# A minibinder against a DUF305 domain-containing protein

The starting design was an 82-residue helical minibinder, set against a DUF305 domain-containing protein from a Pseudonocardiales bacterium.

Target sequence: MSRPATDPGSPVQPESPGTLAEAQHAVASCRPAPTALLSEWLAYHQRSAAWYAEVAEIDRGHHHEALAMAEQHRELAKKIKTQISAQRPIGEEDRG

Starting binder sequence: MSLEEVRRELEEIKRSVERNPGNLEEGLRRIREILERNPGDAYDLVFELFAYLYVRYYEMFEVWELLDKAQKFMIEFKDRNQ

Computed backbone of the complex, before any changes:
């Protein structure tokens, strides 16, 4: 991770959570502000999905829970990608 | 208390919340009750609904504390039953 730990405006968390509970706290701490860009929300959900997917293989006692959380973040990331594409779809600029 | 009955009740809870997010608090209470009555068999199904509700609705600032408390309950419930 190229971003070091910073002020309260940036989440401060362990670099790689080892349990489901640690992942959930880390994800909550990384939540963007409501006014953040869609690209920032996209990165947040993608990172969250990756963390839960990693935790699913480490914290085997919560394997299914971690995968369920990862899937929901992945679905929201997909919706945001669609929203970004709808705002600037290739070719749609001509339609007005 | 069959898993089929649990699945139907969870679907009803999901639809109730989707129709009216004001039902979220009651929905979370109902899934807790399902777990307490069926602690071993229903957990995975209930958690799938919980994850759906958690991720979808916590973007609404007014309810994220409610969802965080429910999340803590779900994890602690699982740990107590190990």
């Amino acid at each position: 991770m190229s971003r070091p730990a910073t002020d309260p405006g940036s989440p401060v968390q362990p670099e790689s959570p080892g349990t489901l509970a640690e992942a959930q706290h880390a994800v909550a701490s990384c939540r963007p502000a409501p006014t953040a860009l869609l690209s920032e929300w996209l990165a947040y959900h993608q990172r969250s999905a990756a963390w839960y997917a990693e935790v699913a293989e480490i914290d085997r006692g919560h394997h299914h829970e971690a995968l369920a959380m990862a899937e929901q973040h992945r679905e929201l990331a997909k919706k945001i990608k669609t929203q970004i594409s709808a705002q600037r779809p290739i070719g749609e600029e001509d339609r007005g | 208390m069959s898993l089929e009955e649990v699945r139907r009740e969870l679907e009803e809870i999901k639809r109730s919340v989707e129709r009216n997010p004001g039902n979220l608090e009651e929905g979370l209470r109902r899934i807790r009750e399902i777990l307490e009555r069926n602690p071993g068999d229903a957990y995975d199904l209930v958690f799938e609904l919980f994850a759906y509700l958690y991720v979808r609705y916590y973007e609404m600032f007014e309810v994220w504390e409610l969802l965080d408390k429910a999340q803590k309950f779900m994890i602690e419930f699982k740990d107590r039953n190990q």

The binder's third helix laid Y43, F47, A51, Y52, Y54 and V55 along the target helix running from E65 to L76. In the following loop, binder Y58 and E59 reached target R31 and H45. On the fourth helix, binder Q71 and I75 faced target L20, A21 and Q24, while binder K78 and D79 lay beside target H62.

All complexes were modeled, so both structures and binding outcomes were predictions rather than measurements. Each step was made from, and compared with, the best design up to that point, called the parent sequence.

## The faces of the third and fourth helices

The first step, F47H, replaced a third-helix phenylalanine that rested against target E65, A68 and M69. Versus the parent sequence, the variant was predicted to be the weaker binder. It could not be placed on the target with confidence. A smaller, more polar ring was probably a poorer partner for the nonpolar alanine and methionine.

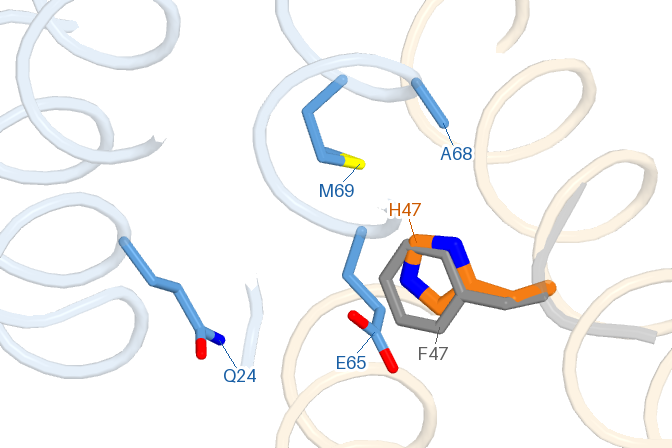
Binder substitution F47H, with the old side chain in gray, the new one in orange, and target Q24, E65, A68 and M69 in blue. Here and below, any dashes link polar atoms that lie close in one sampled model; the description keeps to bonds found in a majority of the models.

Farther along the helix, Y52F removed the hydroxyl from a tyrosine lying against target Q72. With this substitution, predicted binding held about steady. The phenylalanine kept that contact, and binder D44 and E48 now met target H64. The hydroxyl appeared to contribute little, but a tie left the parent sequence in place.

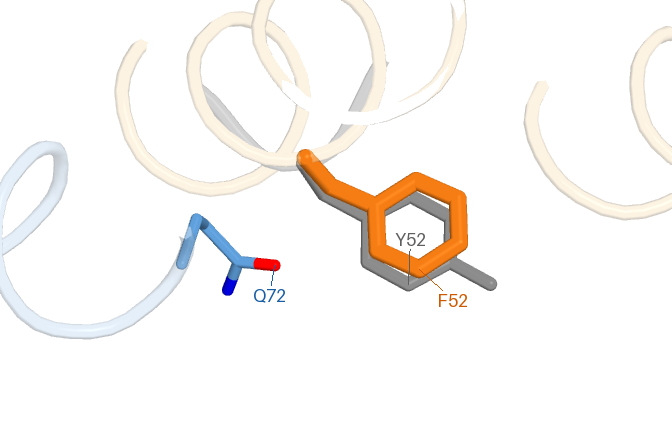
Binder substitution Y52F beside target Q72.

On the fourth helix, Q71L replaced a glutamine that touched target Q24 and hydrogen-bonded to it. The effect was to leave computed affinity essentially unchanged. Leucine still touched target Q24, although its side chain could form no hydrogen bond, and binder D44 and E48 again engaged target H64. The lost bond may have been worth little in competition with water.

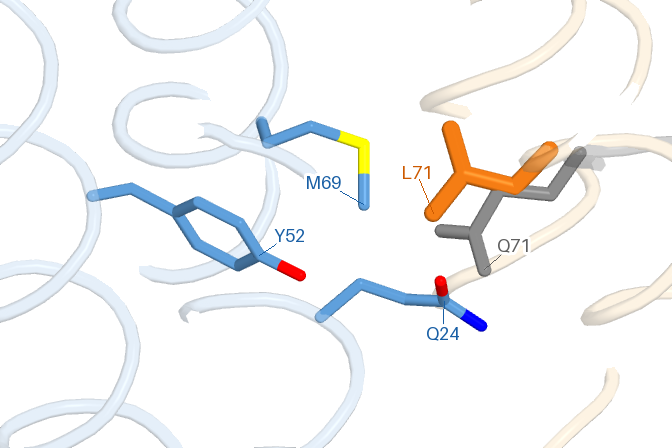
Binder substitution Q71L with target Q24, Y52 and M69.

V55E put a charge in place of a third-helix valine nestled among target Q72, H73 and L76. The variant was predicted to bind about as well as the parent sequence. The glutamate kept target Q72 and gained a salt bridge and a backbone hydrogen bond with target K79, but it also lay against the like-charged target E75. Elsewhere, binder Y54 gained target H73 and binder A51 lost target A68. Gains and losses plausibly canceled.

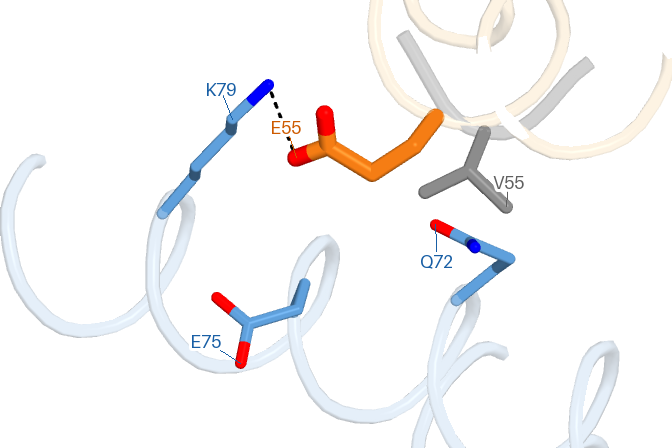
Binder substitution V55E with target Q72, E75 and K79, the old binder laid onto the new pose.

D79T exchanged a fourth-helix aspartate that hydrogen-bonded to target H62. With threonine there, modeled binding stayed much the same. The new residue had no lasting contact with the target, while binder D44 and E48 picked up target H64. The aspartate's bond seemed either dispensable or easily compensated.

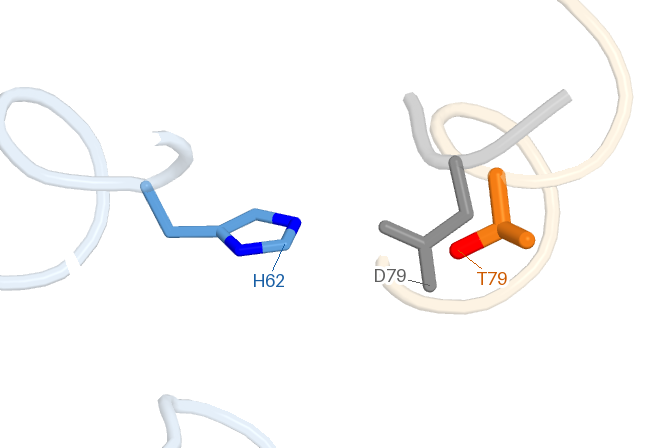
Binder substitution D79T beside target H62.

## The connecting loop and its neighbors

F61V shortened a loop phenylalanine that had no stable contact with the target. This left predicted affinity about where it had been. The valine touched target P34, and binder D44 and E48 reached target H64. However, binder D44 also approached the like charge of target E65, to which binder Y43 lost its hydrogen bond. A small nonpolar contact in the loop apparently offered no net advantage.

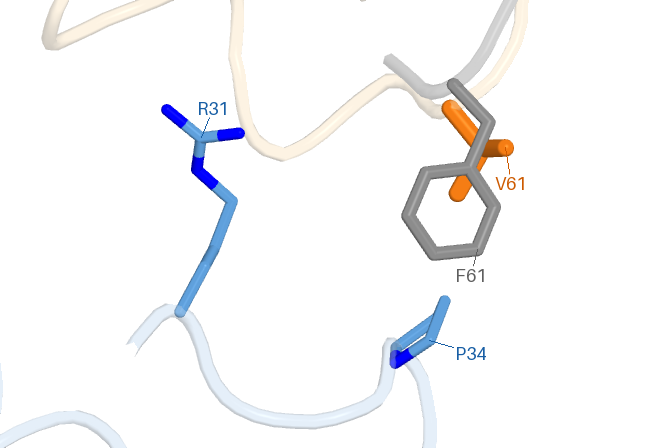
Binder substitution F61V with target R31 and P34.

F61E replaced the same unengaged phenylalanine with an acid. Against the parent sequence, this variant was predicted to be by far the stronger binder, and it was carried forward. The glutamate rested on target P34, and binder W64 settled against target R31. Since valine had reached the proline without benefit, charge was the likelier cause. A carboxylate would suit the neighborhood of target R31, although this model showed no salt bridge between them.

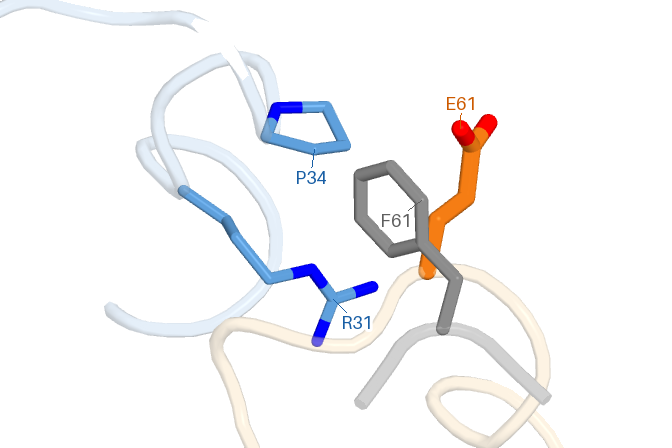
Binder substitution F61E with target R31 and P34.

The next step combined E48D, at a third-helix position with no steady partner, and E59Q, at a loop position then lying against target W41. With the pair, predicted binding improved, and both entered the parent sequence. Binder D48 hydrogen-bonded to target H64, while binder Q59 stayed against the tryptophan. The shorter acid may have held its bond more steadily, and a neutral amide may have suited the aromatic surface, but neither substitution was tested alone.

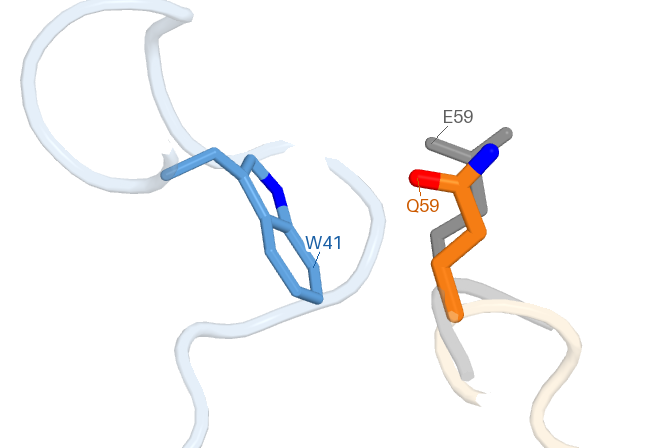
Binder substitution E59Q beside target W41.

R56W and E61M together replaced a third-helix arginine that only grazed target L76 and the loop glutamate resting on target P34. Their joint effect was to lower computed affinity sharply. No reliable arrangement of the complex emerged. Trading charged side chains for nonpolar ones may have removed useful electrostatics, though the loss could not be divided between the positions.

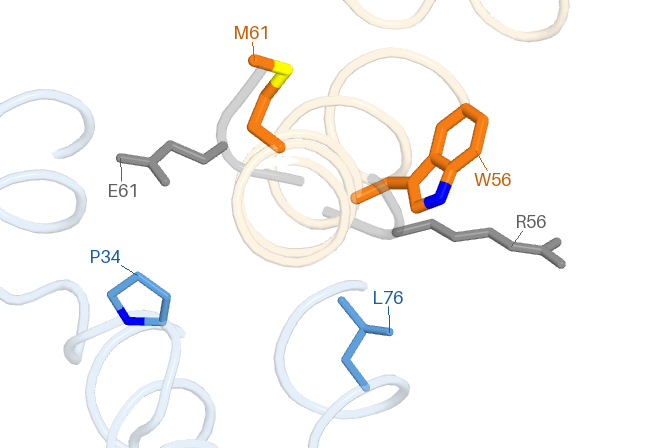
Binder substitutions R56W and E61M with target P34 and L76.

## Along the target from G61 to Q72

A51L and Y52Q altered adjacent third-helix residues, the alanine fitted against target A68 and M69 and the tyrosine against target Q72. Relative to the parent sequence, the variant was predicted to be a much weaker binder. The binder shifted, its L51 keeping only target M69 and its Q52 finding no steady partner. Contacts with target H64 were lost, although binder Y54 gained target H73. The leucine may have been too bulky for its site, but the loss of the ring could also have mattered.

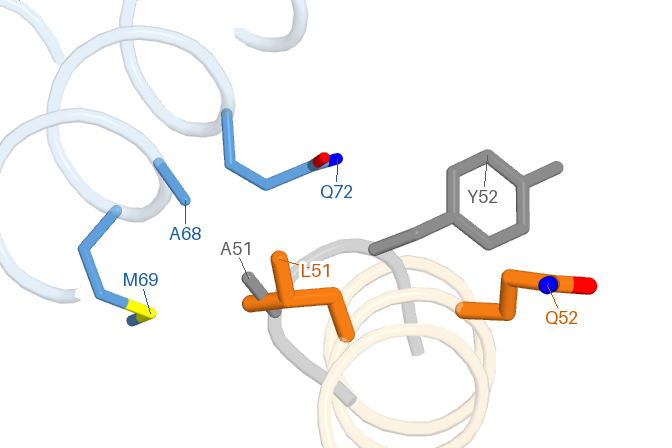
Binder substitutions A51L and Y52Q with target A68, M69 and Q72.

Y43W and K78T changed residues that converged on target E65. The tyrosine leaned on it, while the lysine formed a salt bridge with it, touched target H62 and hydrogen-bonded to the backbone of target G61. With both substitutions, modeled binding weakened greatly. Binder W43 touched and hydrogen-bonded to target E65, whereas binder T78 retained only target H62. The lysine's lost polar interactions were the likelier cause, though this step did not isolate them.

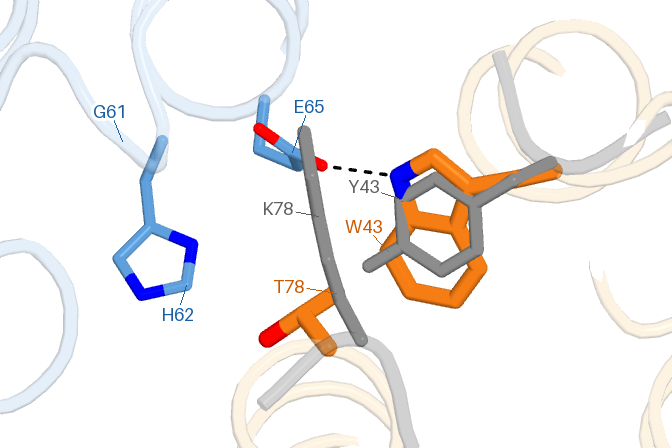
Binder substitutions Y43W and K78T with target G61, H62 and E65.

K78D reversed the charge of that same lysine, the partner of target G61, H62 and E65. The result was a steep fall in predicted affinity, with no dependable placement of the binder. Aspartate could not donate the lysine's hydrogen bond and would probably repel target E65. Taken with the threonine variant, this suggested a need for a long, positively charged side chain.

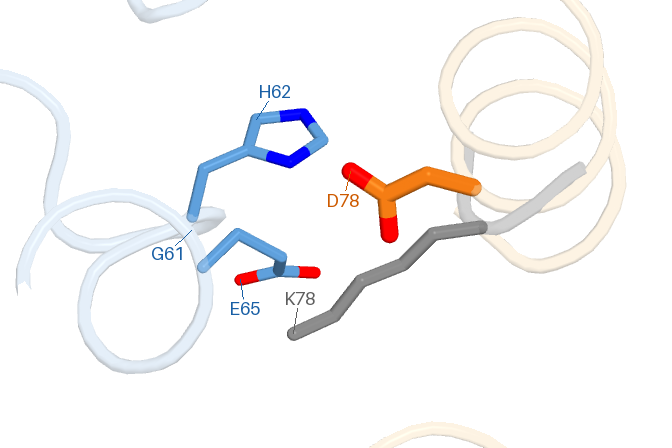
Binder substitution K78D with target G61, H62 and E65, the variant laid onto the earlier design's pose.

## The second and third helices

R56I changed only the arginine that brushed target L76. Compared with the parent sequence, the variant was expected to bind far more weakly. Isoleucine made no persistent target contact, and binder Y58 lost target A28, changes too small to explain the result. The arginine, also missing from the earlier tryptophan variant, might have supported the binder's own helix or its charge balance.

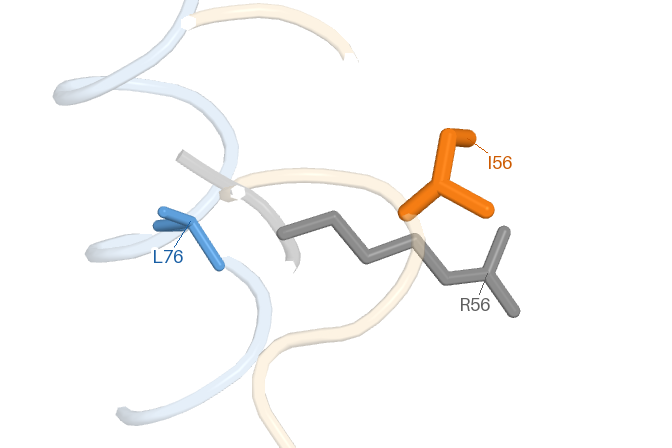
Binder substitution R56I beside target L76.

R32E reversed a charge on the second helix, at a residue with no regular target contact. With this substitution, computed binding was about the same. The glutamate also stayed clear of the target, presumably too distant for its charge to matter.

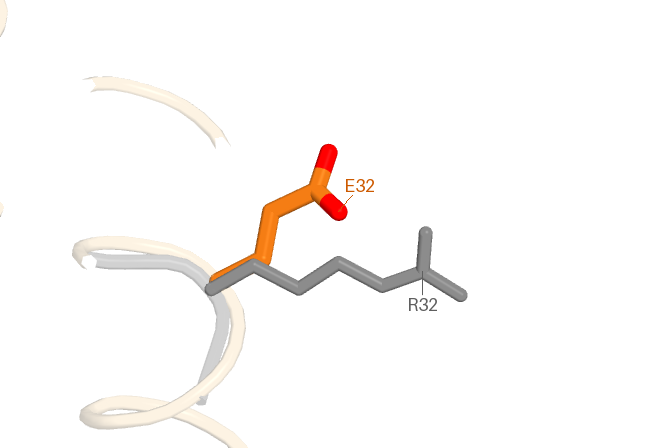
Binder substitution R32E, with no target residue close enough to be drawn.

Y52D placed a short acid where the tyrosine lay against target Q72. Its effect was to lower predicted affinity. Aspartate still touched the glutamine, so the contacts alone did not account for the decline. Given that phenylalanine had been tolerated, a smaller contact surface or the added negative charge may have been responsible.

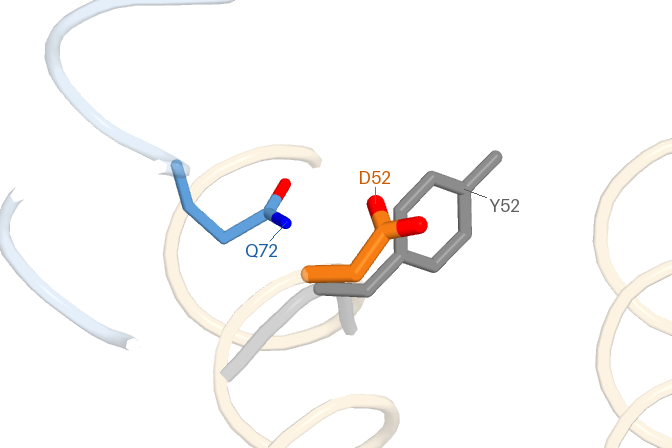
Binder substitution Y52D beside target Q72.

A51F introduced a ring in place of the alanine facing target A68 and M69. Versus the parent sequence, this was predicted to be a far weaker binder. The phenylalanine lay against target E71 and Q72 instead, and the binder moved, its D44 and D48 leaving target H64 and its Y52 leaving target Q72. New contacts by binder Y54 and Y58 did not make up the difference. As in the leucine variant, there seemed to be too little room between the helices for a large side chain.

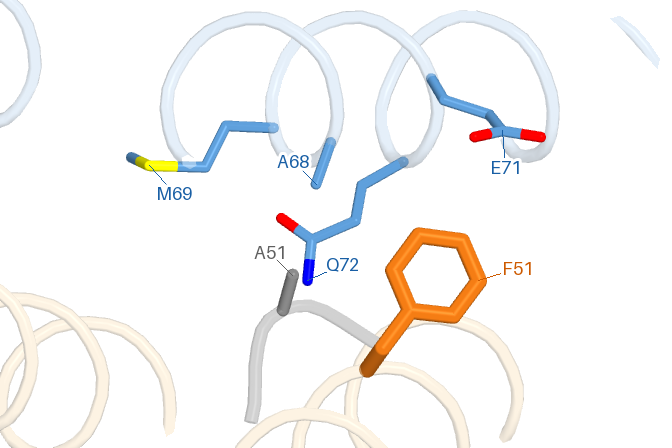
Binder substitution A51F with target A68, M69, E71 and Q72.

## The loop and its flanking helices

Y58V trimmed a loop tyrosine that lay against target A28 and R31 and hydrogen-bonded to the arginine. With valine, predicted binding improved greatly, and the variant became the parent sequence. Binder V58 hydrogen-bonded through its backbone to target R31. Around it, binder E61 formed a salt bridge with target R31, binder Q59 bonded to the backbone of target P34, and binder W64 reached target A28. Removing the ring probably let these neighbors settle closer to the target.

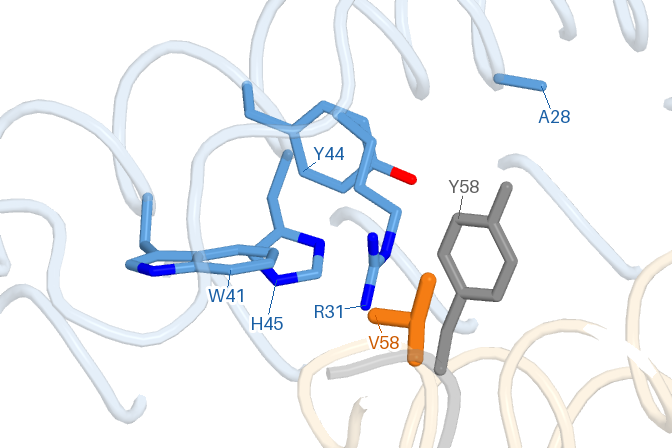
Binder substitution Y58V with target A28, R31, W41, Y44 and H45.

I75E put an acid in place of the fourth-helix isoleucine that covered target L20, A21 and Q24. This substitution lowered modeled affinity severely, and the variant had no convincing bound position. The likely reason was the cost of stripping water from a carboxylate against a largely nonpolar patch.

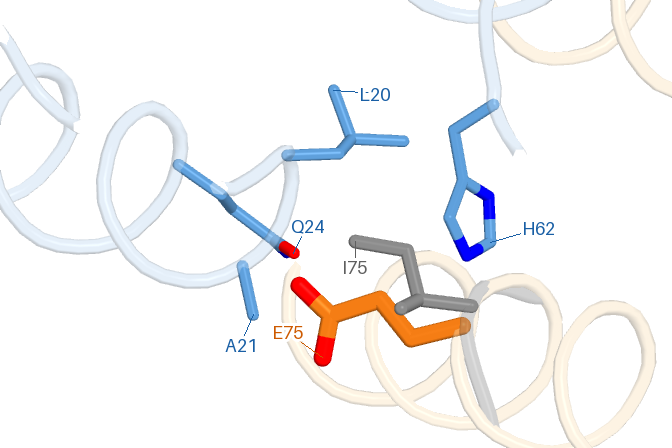
Binder substitution I75E with target L20, A21, Q24 and H62, the variant laid onto the earlier design's pose.

Y52R gave a long, basic side chain to the position where tyrosine met target Q72. The variant was predicted to be about as good a binder as the parent sequence, which was retained. Arginine preserved the contact, and binder D68 gained a hydrogen bond to target Q24. Its long stem and flat guanidinium group may have stood in for the ring in a way that aspartate could not.

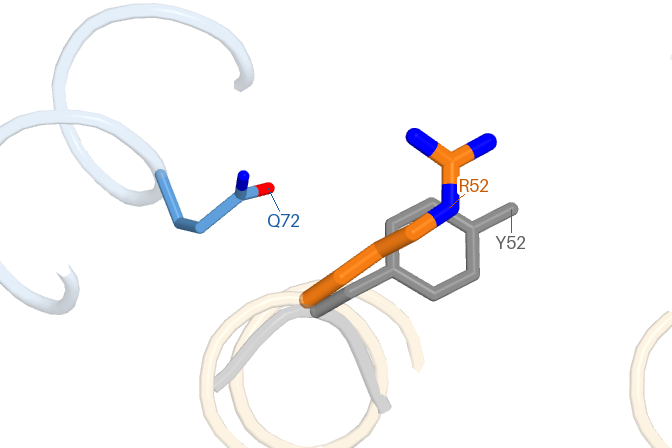
Binder substitution Y52R beside target Q72.

## The interface as a whole

The best design of the series carried E48D, Y58V, E59Q and F61E. It was predicted to bind far better than the starting design, and its interface was modeled with confidence.

Final binder sequence: MSLEEVRRELEEIKRSVERNPGNLEEGLRRIREILERNPGDAYDLVFDLFAYLYVRYVQMEEVWELLDKAQKFMIEFKDRNQ

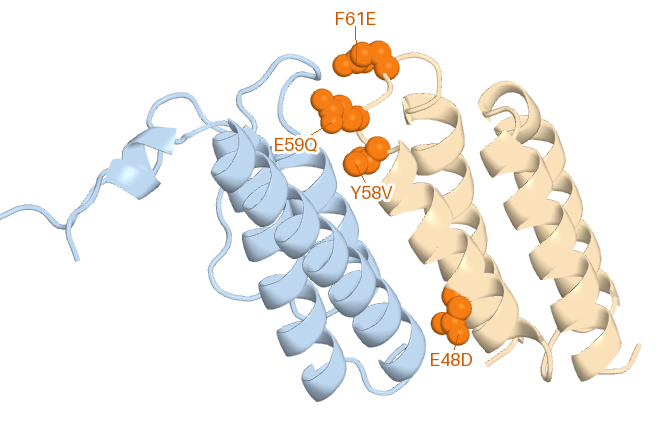
The whole final complex, with the target in pale blue, the binder in pale orange and the side chains that differ from the start as orange spheres.

The predictions favored a closely fitted nonpolar center, with phenylalanine at binder position 47 and a small alanine at 51 over target A68 and M69, and isoleucine at binder position 75 over target L20 and A21. They also favored complementary charges, binder K78 for target E65 and binder E61 for target R31. In the loop, a compact valine at binder position 58 was preferred to tyrosine, apparently because it helped its neighbors engage. Binder D48 and Q59, facing target H64 and W41, were favored as a pair, and binder R56 was worth keeping for reasons its contacts did not reveal.

Binder position 52 accepted an aromatic ring or arginine, and positions 32, 55, 71 and 79 each tolerated the substitution tried. On the binder, the predictions argued against bulk at 51, a short acid at 52, loss of the positive residues at 56 and 78, and polar or charged side chains at 47 and 75.